# Side-chain swaps in a minibinder against a C_GCAxxG_C_C family redox protein

The starting design is a helical minibinder of 94 residues, modelled against a C_GCAxxG_C_C family redox protein. Every structure and every change in binding described here is computed, not measured.

Target sequence: MTLQERADLAANLKATGQCNCTQSVLKVFEDVIDISPEELSKLASGFAAGMGCMESTCGALIGAVMTAGMITGGAGTPRYSKEIVAQFNDKCGATICKDLKGINTGKVLCECPDCVRNAVLSLGETLNLK

Starting binder: SLARRLRRLHRRVVRILRRNGVDVDNFARAFEKLMRVGEDIAAAKILVVPVEDYIAEFLKDPRKRRAVRALKRLAKRLKEVLRRLKEEERRRNQ

In silico complex, binder last:
Amino acid sequence: MTLQERADLAANLKATGQCNCTQSVLKVFEDVIDISPEELSKLASGFAAGMGCMESTCGALIGAVMTAGMITGGAGTPRYSKEIVAQFNDKCGATICKDLKGINTGKVLCECPDCVRNAVLSLGETLNLK
Amino acid sequence: SLARRLRRLHRRVVRILRRNGVDVDNFARAFEKLMRVGEDIAAAKILVVPVEDYIAEFLKDPRKRRAVRALKRLAKRLKEVLRRLKEEERRRNQ
């Protein structure tokens, strides 16, 4: 599965309500994550809607950073996280849930399925996934 | 092949780090998983970063001077392999 295929599948899982933003990103990398899908879904469940309060980091971005930890084996991961965050911000326009949804501005910067797609792309570009 | 060369460099890095007290098990397993699924570019990239980090850390300890020298040489070779893997991927996508 190519990086673009992963990104589009993750966006679709979110758009159809099958997974939350964090779960959607993790789901399309289950071939490289050594945690059972059931446990991973539970672990990811609390990050939806900016940790339920919209004031916190986008759940899709968190999913990308969690996936980076699994792909790298936990070695040097914050350096990758910094780049993933920067790329996500460039693609989506913000990193905080409420800002992406336009809660205070009235202007949606990036819809949730697109945030998911962009999180997958930012992760893969940072790690040079094919 | 570049994949065989990358695996050999990985084994050398793992050996040096383990000998110097680094717990490499999760890292080594992550590398092998990426190689198994054909993500050789990502596997090379995730190897370069911790090598550079450990070079910086080990430089602070004179007892690890030989390890630093070996890791610097391996980092150079890994970056060359990474560059060649990226070139091969670009040619495939043309």

The binder's second helix lies against the target's Val32, Asp34 and Ile71. The following loop and the start of the third helix meet the target's tail, Thr126 to Lys130. The third helix continues past the target's Thr72, Ala75, Arg79 and Tyr80, while the fourth also reaches Lys130.

Each variant is built on the running best, initially the starting design, and compared with it. All swaps are in the binder.

## 1. Position 89

Is methionine in place of Glu89 tolerated without loss of predicted affinity?

Yes, predicted affinity is about the same. Glu89, in the fourth helix, packs against the target's Lys130 and forms a salt bridge with it. Methionine keeps only the packing, and the binder's Lys45 also loses hydrogen bonds to the target's Tyr80 and Asn128. The salt bridge appears dispensable, but with no gain, the starting design remains the running best.

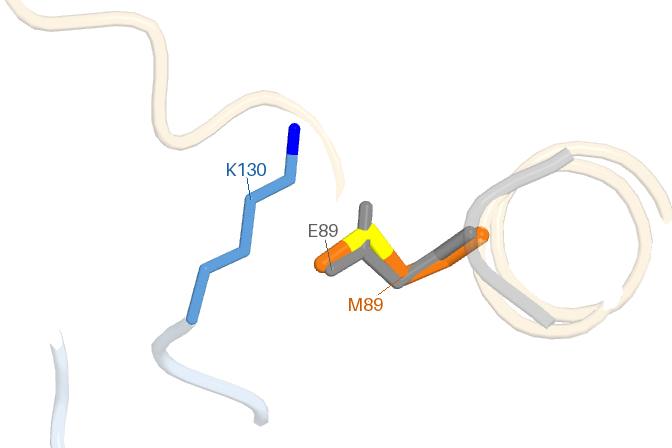
Methionine in place of Glu89 beside the target's Lys130, with the old side chain gray, the new one orange and target residues blue. Only one of the repeated predictions is pictured each time, with dashes for its possible hydrogen bonds; some don't hold up in repeat predictions, and the text doesn't count them.

## 2. Position 34

If the binder carried histidine in place of Leu34, would its predicted binding get stronger?

No, it would weaken sharply. Leu34, in the second helix, rests on the target's Ile71, whereas the histidine variant has no reliable bound arrangement. A rigid, polar ring probably suits this hydrophobic spot poorly. Leucine stays.

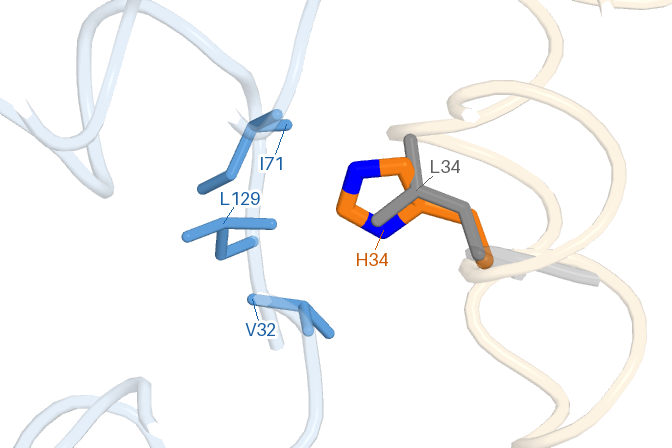
Histidine in place of Leu34, laid onto the earlier pose, near the target's Val32, Ile71 and Leu129.

## 3. Position 39

Would you expect alanine in place of Glu39 to help this binder engage the target?

No, it is predicted to hinder engagement greatly. From the loop, Glu39 packs against the target's Leu129 and Lys130 and hydrogen-bonds to the Lys130 backbone. Alanine lacks both the reach and the polar tip, which may be why the complex can no longer be placed with confidence. The swap is dropped.

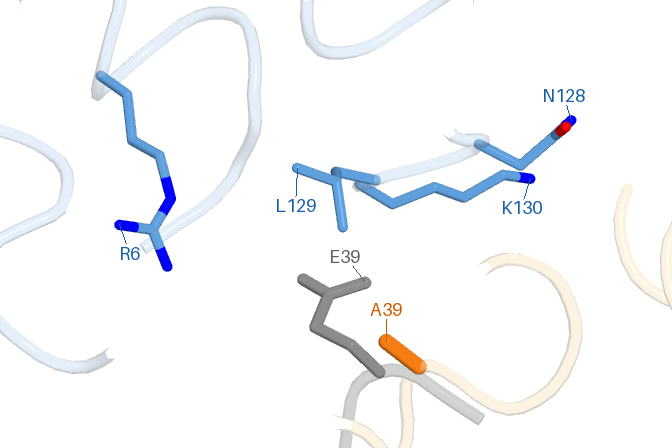
Alanine in place of Glu39, with the target's Arg6, Asn128, Leu129 and Lys130.

## 4. Positions 26 and 30

Do threonine in place of Asn26 and asparagine in place of Ala30 leave predicted binding unchanged?

No, predicted binding falls steeply, and no dependable pose emerges. Both original residues sit in the second helix and only graze the target, Asn26 at Gly73 and Ala30 along Met70 to Gly73. Such light contacts do not explain the loss, though asparagine may crowd the space alanine occupies. Neither swap is kept.

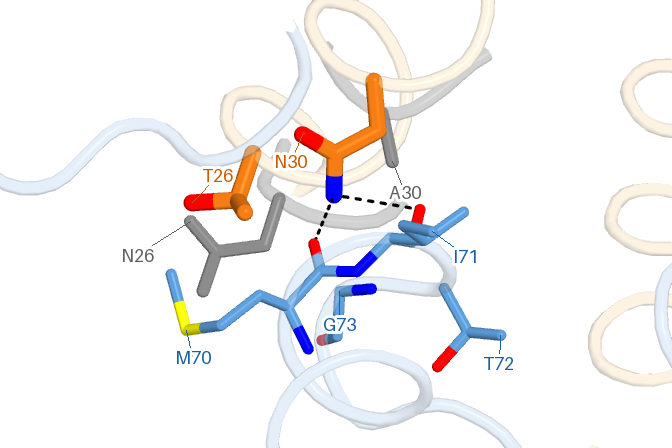
Threonine in place of Asn26 and asparagine in place of Ala30, beside the target's Met70 to Gly73.

## 5. Positions 82 and 89

Would lysine in place of Leu82, with phenylalanine in place of Glu89, strengthen the modelled grip?

Yes, predicted binding strengthens. Leu82, in the fourth helix, has no consistent target contact, while lysine hydrogen-bonds to the target's Asn128. Phe89 gives up the salt bridge but still packs on the target's Lys130, whose hydrocarbon stem can suit an aromatic ring. The binder's Lys45 loses hydrogen bonds to the target's Tyr80 and Asn128. Either swap could supply the gain, and both enter the new running best.

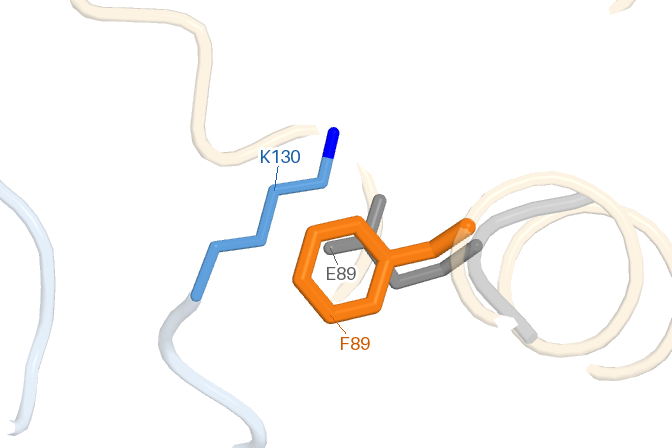
Phenylalanine in place of Glu89, beside the target's Lys130.

## 6. Positions 38 and 40

What do you predict for target engagement with lysine in place of Gly38 and glutamine in place of Asp40?

Probably far weaker engagement, with the binder's placement left uncertain. Gly38, in the loop, hydrogen-bonds through its backbone to the target's Lys130, and Asp40, in the third helix, forms a salt bridge with that lysine. The pair removes a negative charge and adds a positive one near Lys130, and losing glycine may also strain the loop. Both are discarded.

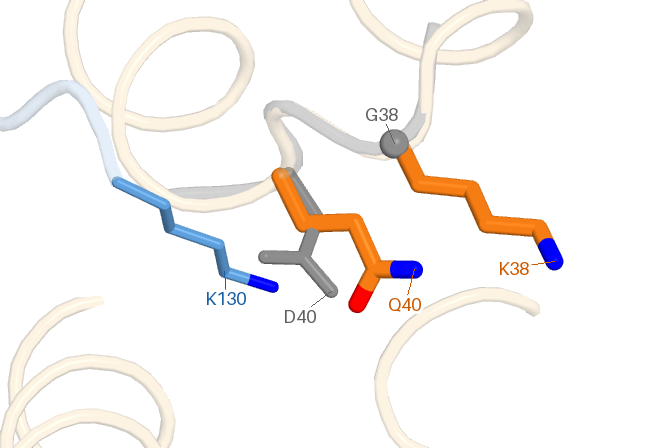
Lysine in place of Gly38 and glutamine in place of Asp40, laid onto the earlier pose, near the target's Lys130.

## 7. Positions 39 and 46

Are aspartate in place of Glu39 and tyrosine in place of Ile46 tolerated without loss of predicted affinity?

No, much of the predicted affinity is lost, along with any trustworthy pose. Aspartate keeps the charge but may be too short for Glu39's hydrogen bond to the target's Lys130. Tyrosine may be too bulky where Ile46, in the third helix, meets the target's Thr72. The effects cannot be separated, and the running best stands.

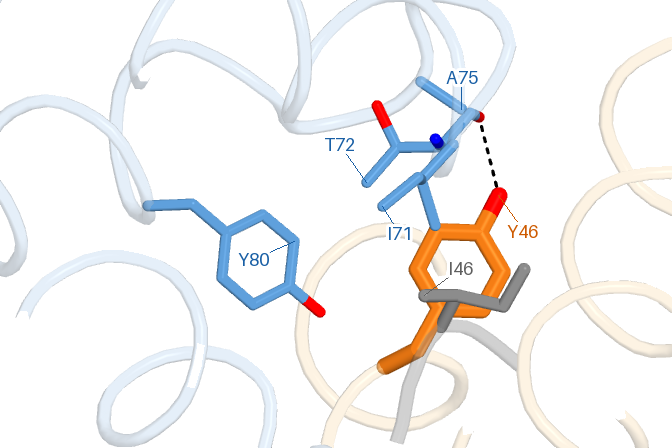
Tyrosine in place of Ile46, with the target's Ile71, Thr72, Ala75 and Tyr80.

## 8. Positions 34 and 49

If the binder carried methionine in place of Leu34 and leucine in place of Val49, would its predicted binding get stronger?

Yes, it would get stronger. Met34 keeps leucine's contact with the target's Ile71 and adds Val32. In the third helix, Val49 packs only on the target's Tyr80, whereas Leu49 also reaches Gly76 and Arg79. Longer nonpolar side chains plausibly cover these surfaces better.

Elsewhere, the binder's Lys33 gains a hydrogen bond to the backbone of the target's Met70, while Gly38 and Lys82 lose theirs to the target's tail. Both swaps carry forward in the new running best.

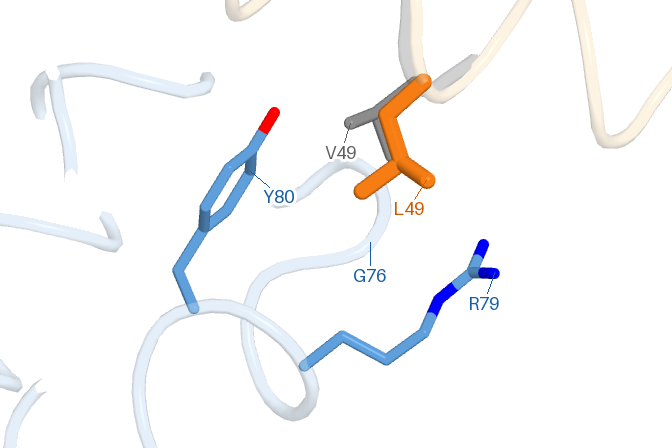
Leucine in place of Val49, against the target's Gly76, Arg79 and Tyr80.

## 9. Positions 41 and 42

Would you expect glutamine in place of Ile41 and serine in place of Ala42 to help engagement?

No, they are predicted to hinder it severely, leaving no convincing complex. Early in the third helix, Ile41 packs on the target's Asn128 and Lys130, and Ala42 brushes Leu127 to Leu129. Both swaps add polar groups, which may shed water here without finding new partners. Neither is retained.

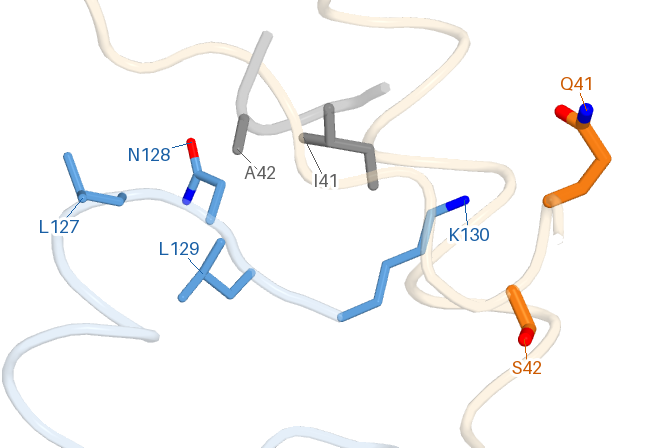
Glutamine in place of Ile41 and serine in place of Ala42, laid onto the earlier pose, beside the target's Leu127 to Lys130.

## 10. Positions 53 and 89

Do glutamate in place of Asp53 and proline in place of Phe89 leave predicted binding unchanged?

No, predicted binding drops a long way, and the pose becomes unreliable. Asp53, in the third helix, forms a salt bridge with the target's Arg79, which glutamate could in principle preserve. Proline removes the ring lying on the target's Lys130 and tends to disrupt helices. It is the likelier cause, though unproven, and both swaps are dropped.

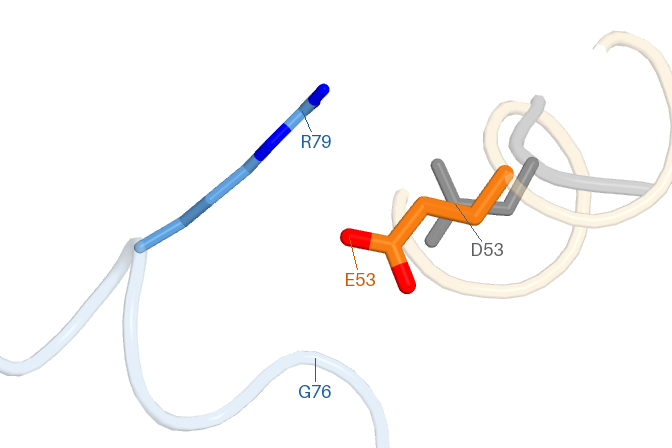
Glutamate in place of Asp53, near the target's Gly76 and Arg79.

## 11. Position 39

Would tryptophan in place of Glu39 strengthen the modelled grip?

No, the predicted grip is far weaker, with no settled pose. The large ring offers plenty of surface but cannot reproduce glutamate's interaction with the backbone of the target's Lys130. Since alanine also fares badly, the position seems to need glutamate's particular shape and polar tip. Glu39 stays.

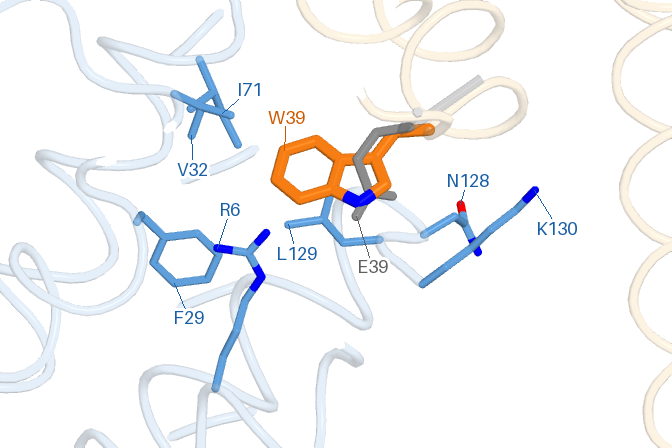
Tryptophan in place of Glu39, among target residues including Arg6, Phe29, Leu129 and Lys130.

## 12. Positions 42 and 53

What do you predict for engagement with serine in place of Ala42 and arginine in place of Asp53?

Probably much weaker engagement, as no credible bound structure appears. Arginine replaces Asp53's attraction to the target's Arg79 with likely repulsion. Ser42, beside the target's tail, also features in the poorly scoring ninth variant, so charge reversal cannot take all the blame with certainty. The running best is unchanged.

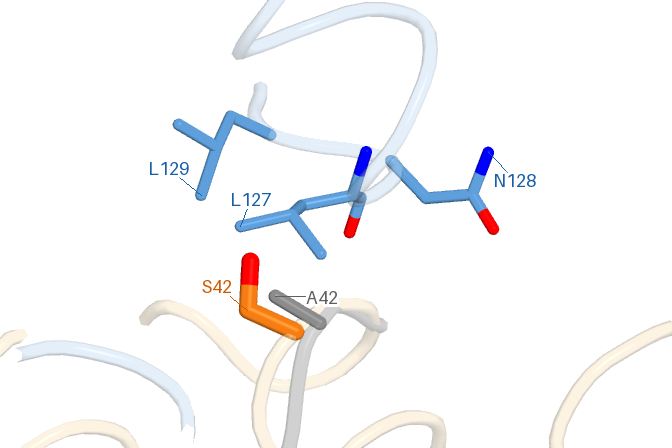
Serine in place of Ala42, laid onto the earlier pose, beside the target's Leu127, Asn128 and Leu129.

## 13. Position 50

Is tyrosine in place of Pro50 tolerated without loss of predicted affinity?

Yes, and predicted affinity even improves. In the running best, Pro50 only skims the target's Ala75, whereas tyrosine packs against it. Removing proline may also relax the third helix, where the binder's Leu49 gains a backbone hydrogen bond to the target's Arg79 and Glu52 gains a salt bridge with it. The binder's Gly38 regains its bond to the target's Lys130, although Val37 and Lys45 lose contact with the target's Val32 and Tyr80, respectively. This variant becomes the running best.

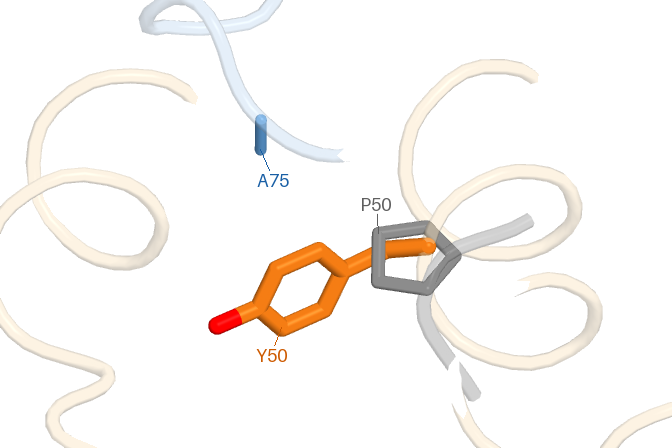
Tyrosine in place of Pro50, against the target's Ala75.

## 14. Positions 34 and 39

If the binder carried leucine in place of Met34 and alanine in place of Glu39, would its predicted binding get stronger?

No, it would weaken drastically, with no well-defined pose. Met34 lies on the target's Val32 and Ile71, but earlier designs dock well with leucine there. Alanine at 39 is already damaging alone, so losing glutamate's hold on the target's Leu129 and Lys130 is the probable cause. Both swaps are discarded.

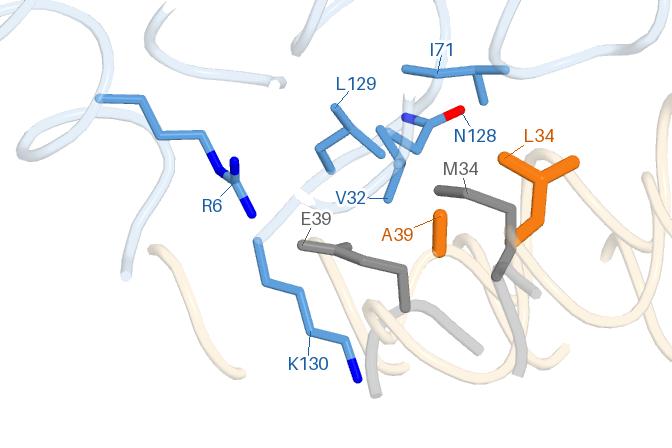
Leucine in place of Met34 and alanine in place of Glu39, with target residues including Val32, Ile71, Leu129 and Lys130.

## 15. Positions 30 and 41

Would you expect phenylalanine in place of Ala30 and glutamine in place of Ile41 to help engagement?

No, predicted engagement suffers heavily, and the docking is uncertain. Ala30 lightly touches the target's Ile71 to Gly73, where a ring may not fit. Glutamine again replaces the nonpolar side chain lying on the target's Asn128 and Lys130. Neither swap is tested alone, and neither is kept.

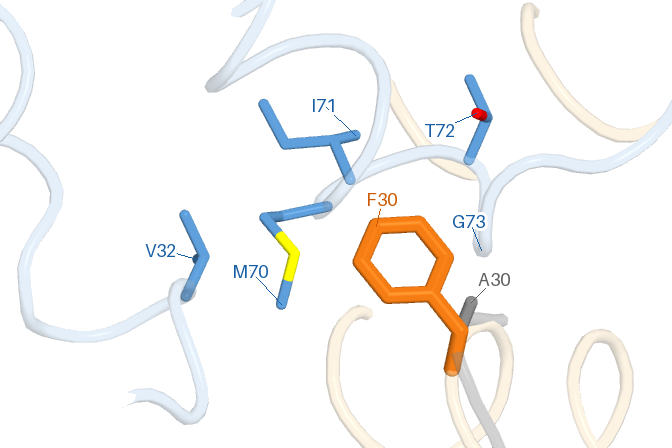
Phenylalanine in place of Ala30, laid onto the earlier pose, near the target's Val32 and Met70 to Gly73.

## 16. Positions 34 and 89

Do leucine in place of Met34 and tyrosine in place of Phe89 leave predicted binding unchanged?

No, predicted binding goes down, though the complex still forms in the model. Leu34 keeps the target's Ile71 but loses Val32, and the binder's Lys33 loses its hydrogen bond to the Val32 backbone. Tyr89 packs on the target's Lys130 as phenylalanine does, and the binder's Ala42 gains contacts with the target's Asn128 and Leu129. The looser hold on Val32 may explain the decline, but tyrosine's hydroxyl could contribute. The running best stands.

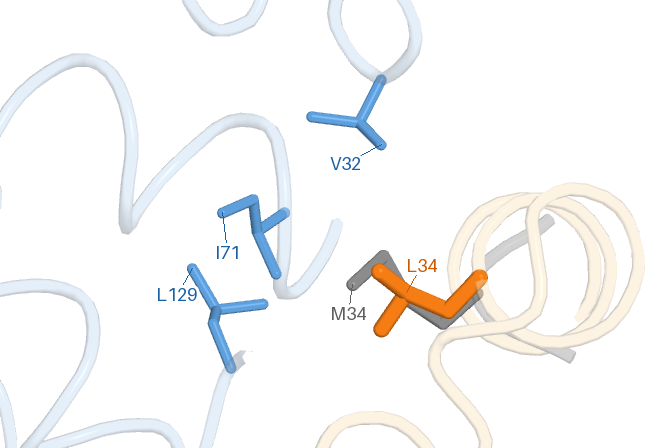
Leucine in place of Met34, with the target's Val32, Ile71 and Leu129.

## The resulting design

The best design overall is the thirteenth variant, carrying Met34, Leu49, Tyr50, Lys82 and Phe89. Its interface is confidently modelled, and its predicted binding is far better than the starting design's.

Final binder: SLARRLRRLHRRVVRILRRNGVDVDNFARAFEKMMRVGEDIAAAKILVLYVEDYIAEFLKDPRKRRAVRALKRLAKRLKEVKRRLKEEFRRRNQ

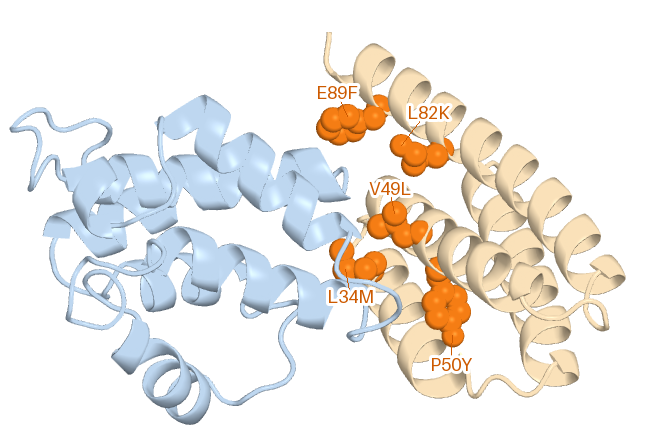
The whole final complex, with the target pale blue, the binder pale orange and side chains that differ from the start as orange spheres.

## What this target wants from a binder

At the target's tail, the predictions favor glutamate at binder position 39, supported by Gly38, Asp40 and a nonpolar Ile41. Lys82 and Phe89 help as a pair, and position 89 needs no negative charge.

Against the target's Val32 and Ile71, they favor a flexible hydrophobic side chain at 34, with methionine appearing in the best designs. Along the target's Ala75 to Tyr80, they favor leucine at 49, tyrosine at 50 and acidic residues at 52 and 53 facing Arg79.

The clearest swaps to avoid are histidine at 34 and alanine or tryptophan at 39. With less certainty, since these appear only in pairs, the predictions also discourage bulk at 30 or 46, polar groups at 41 or 42, positive charge at 38 or 53, and proline at 89.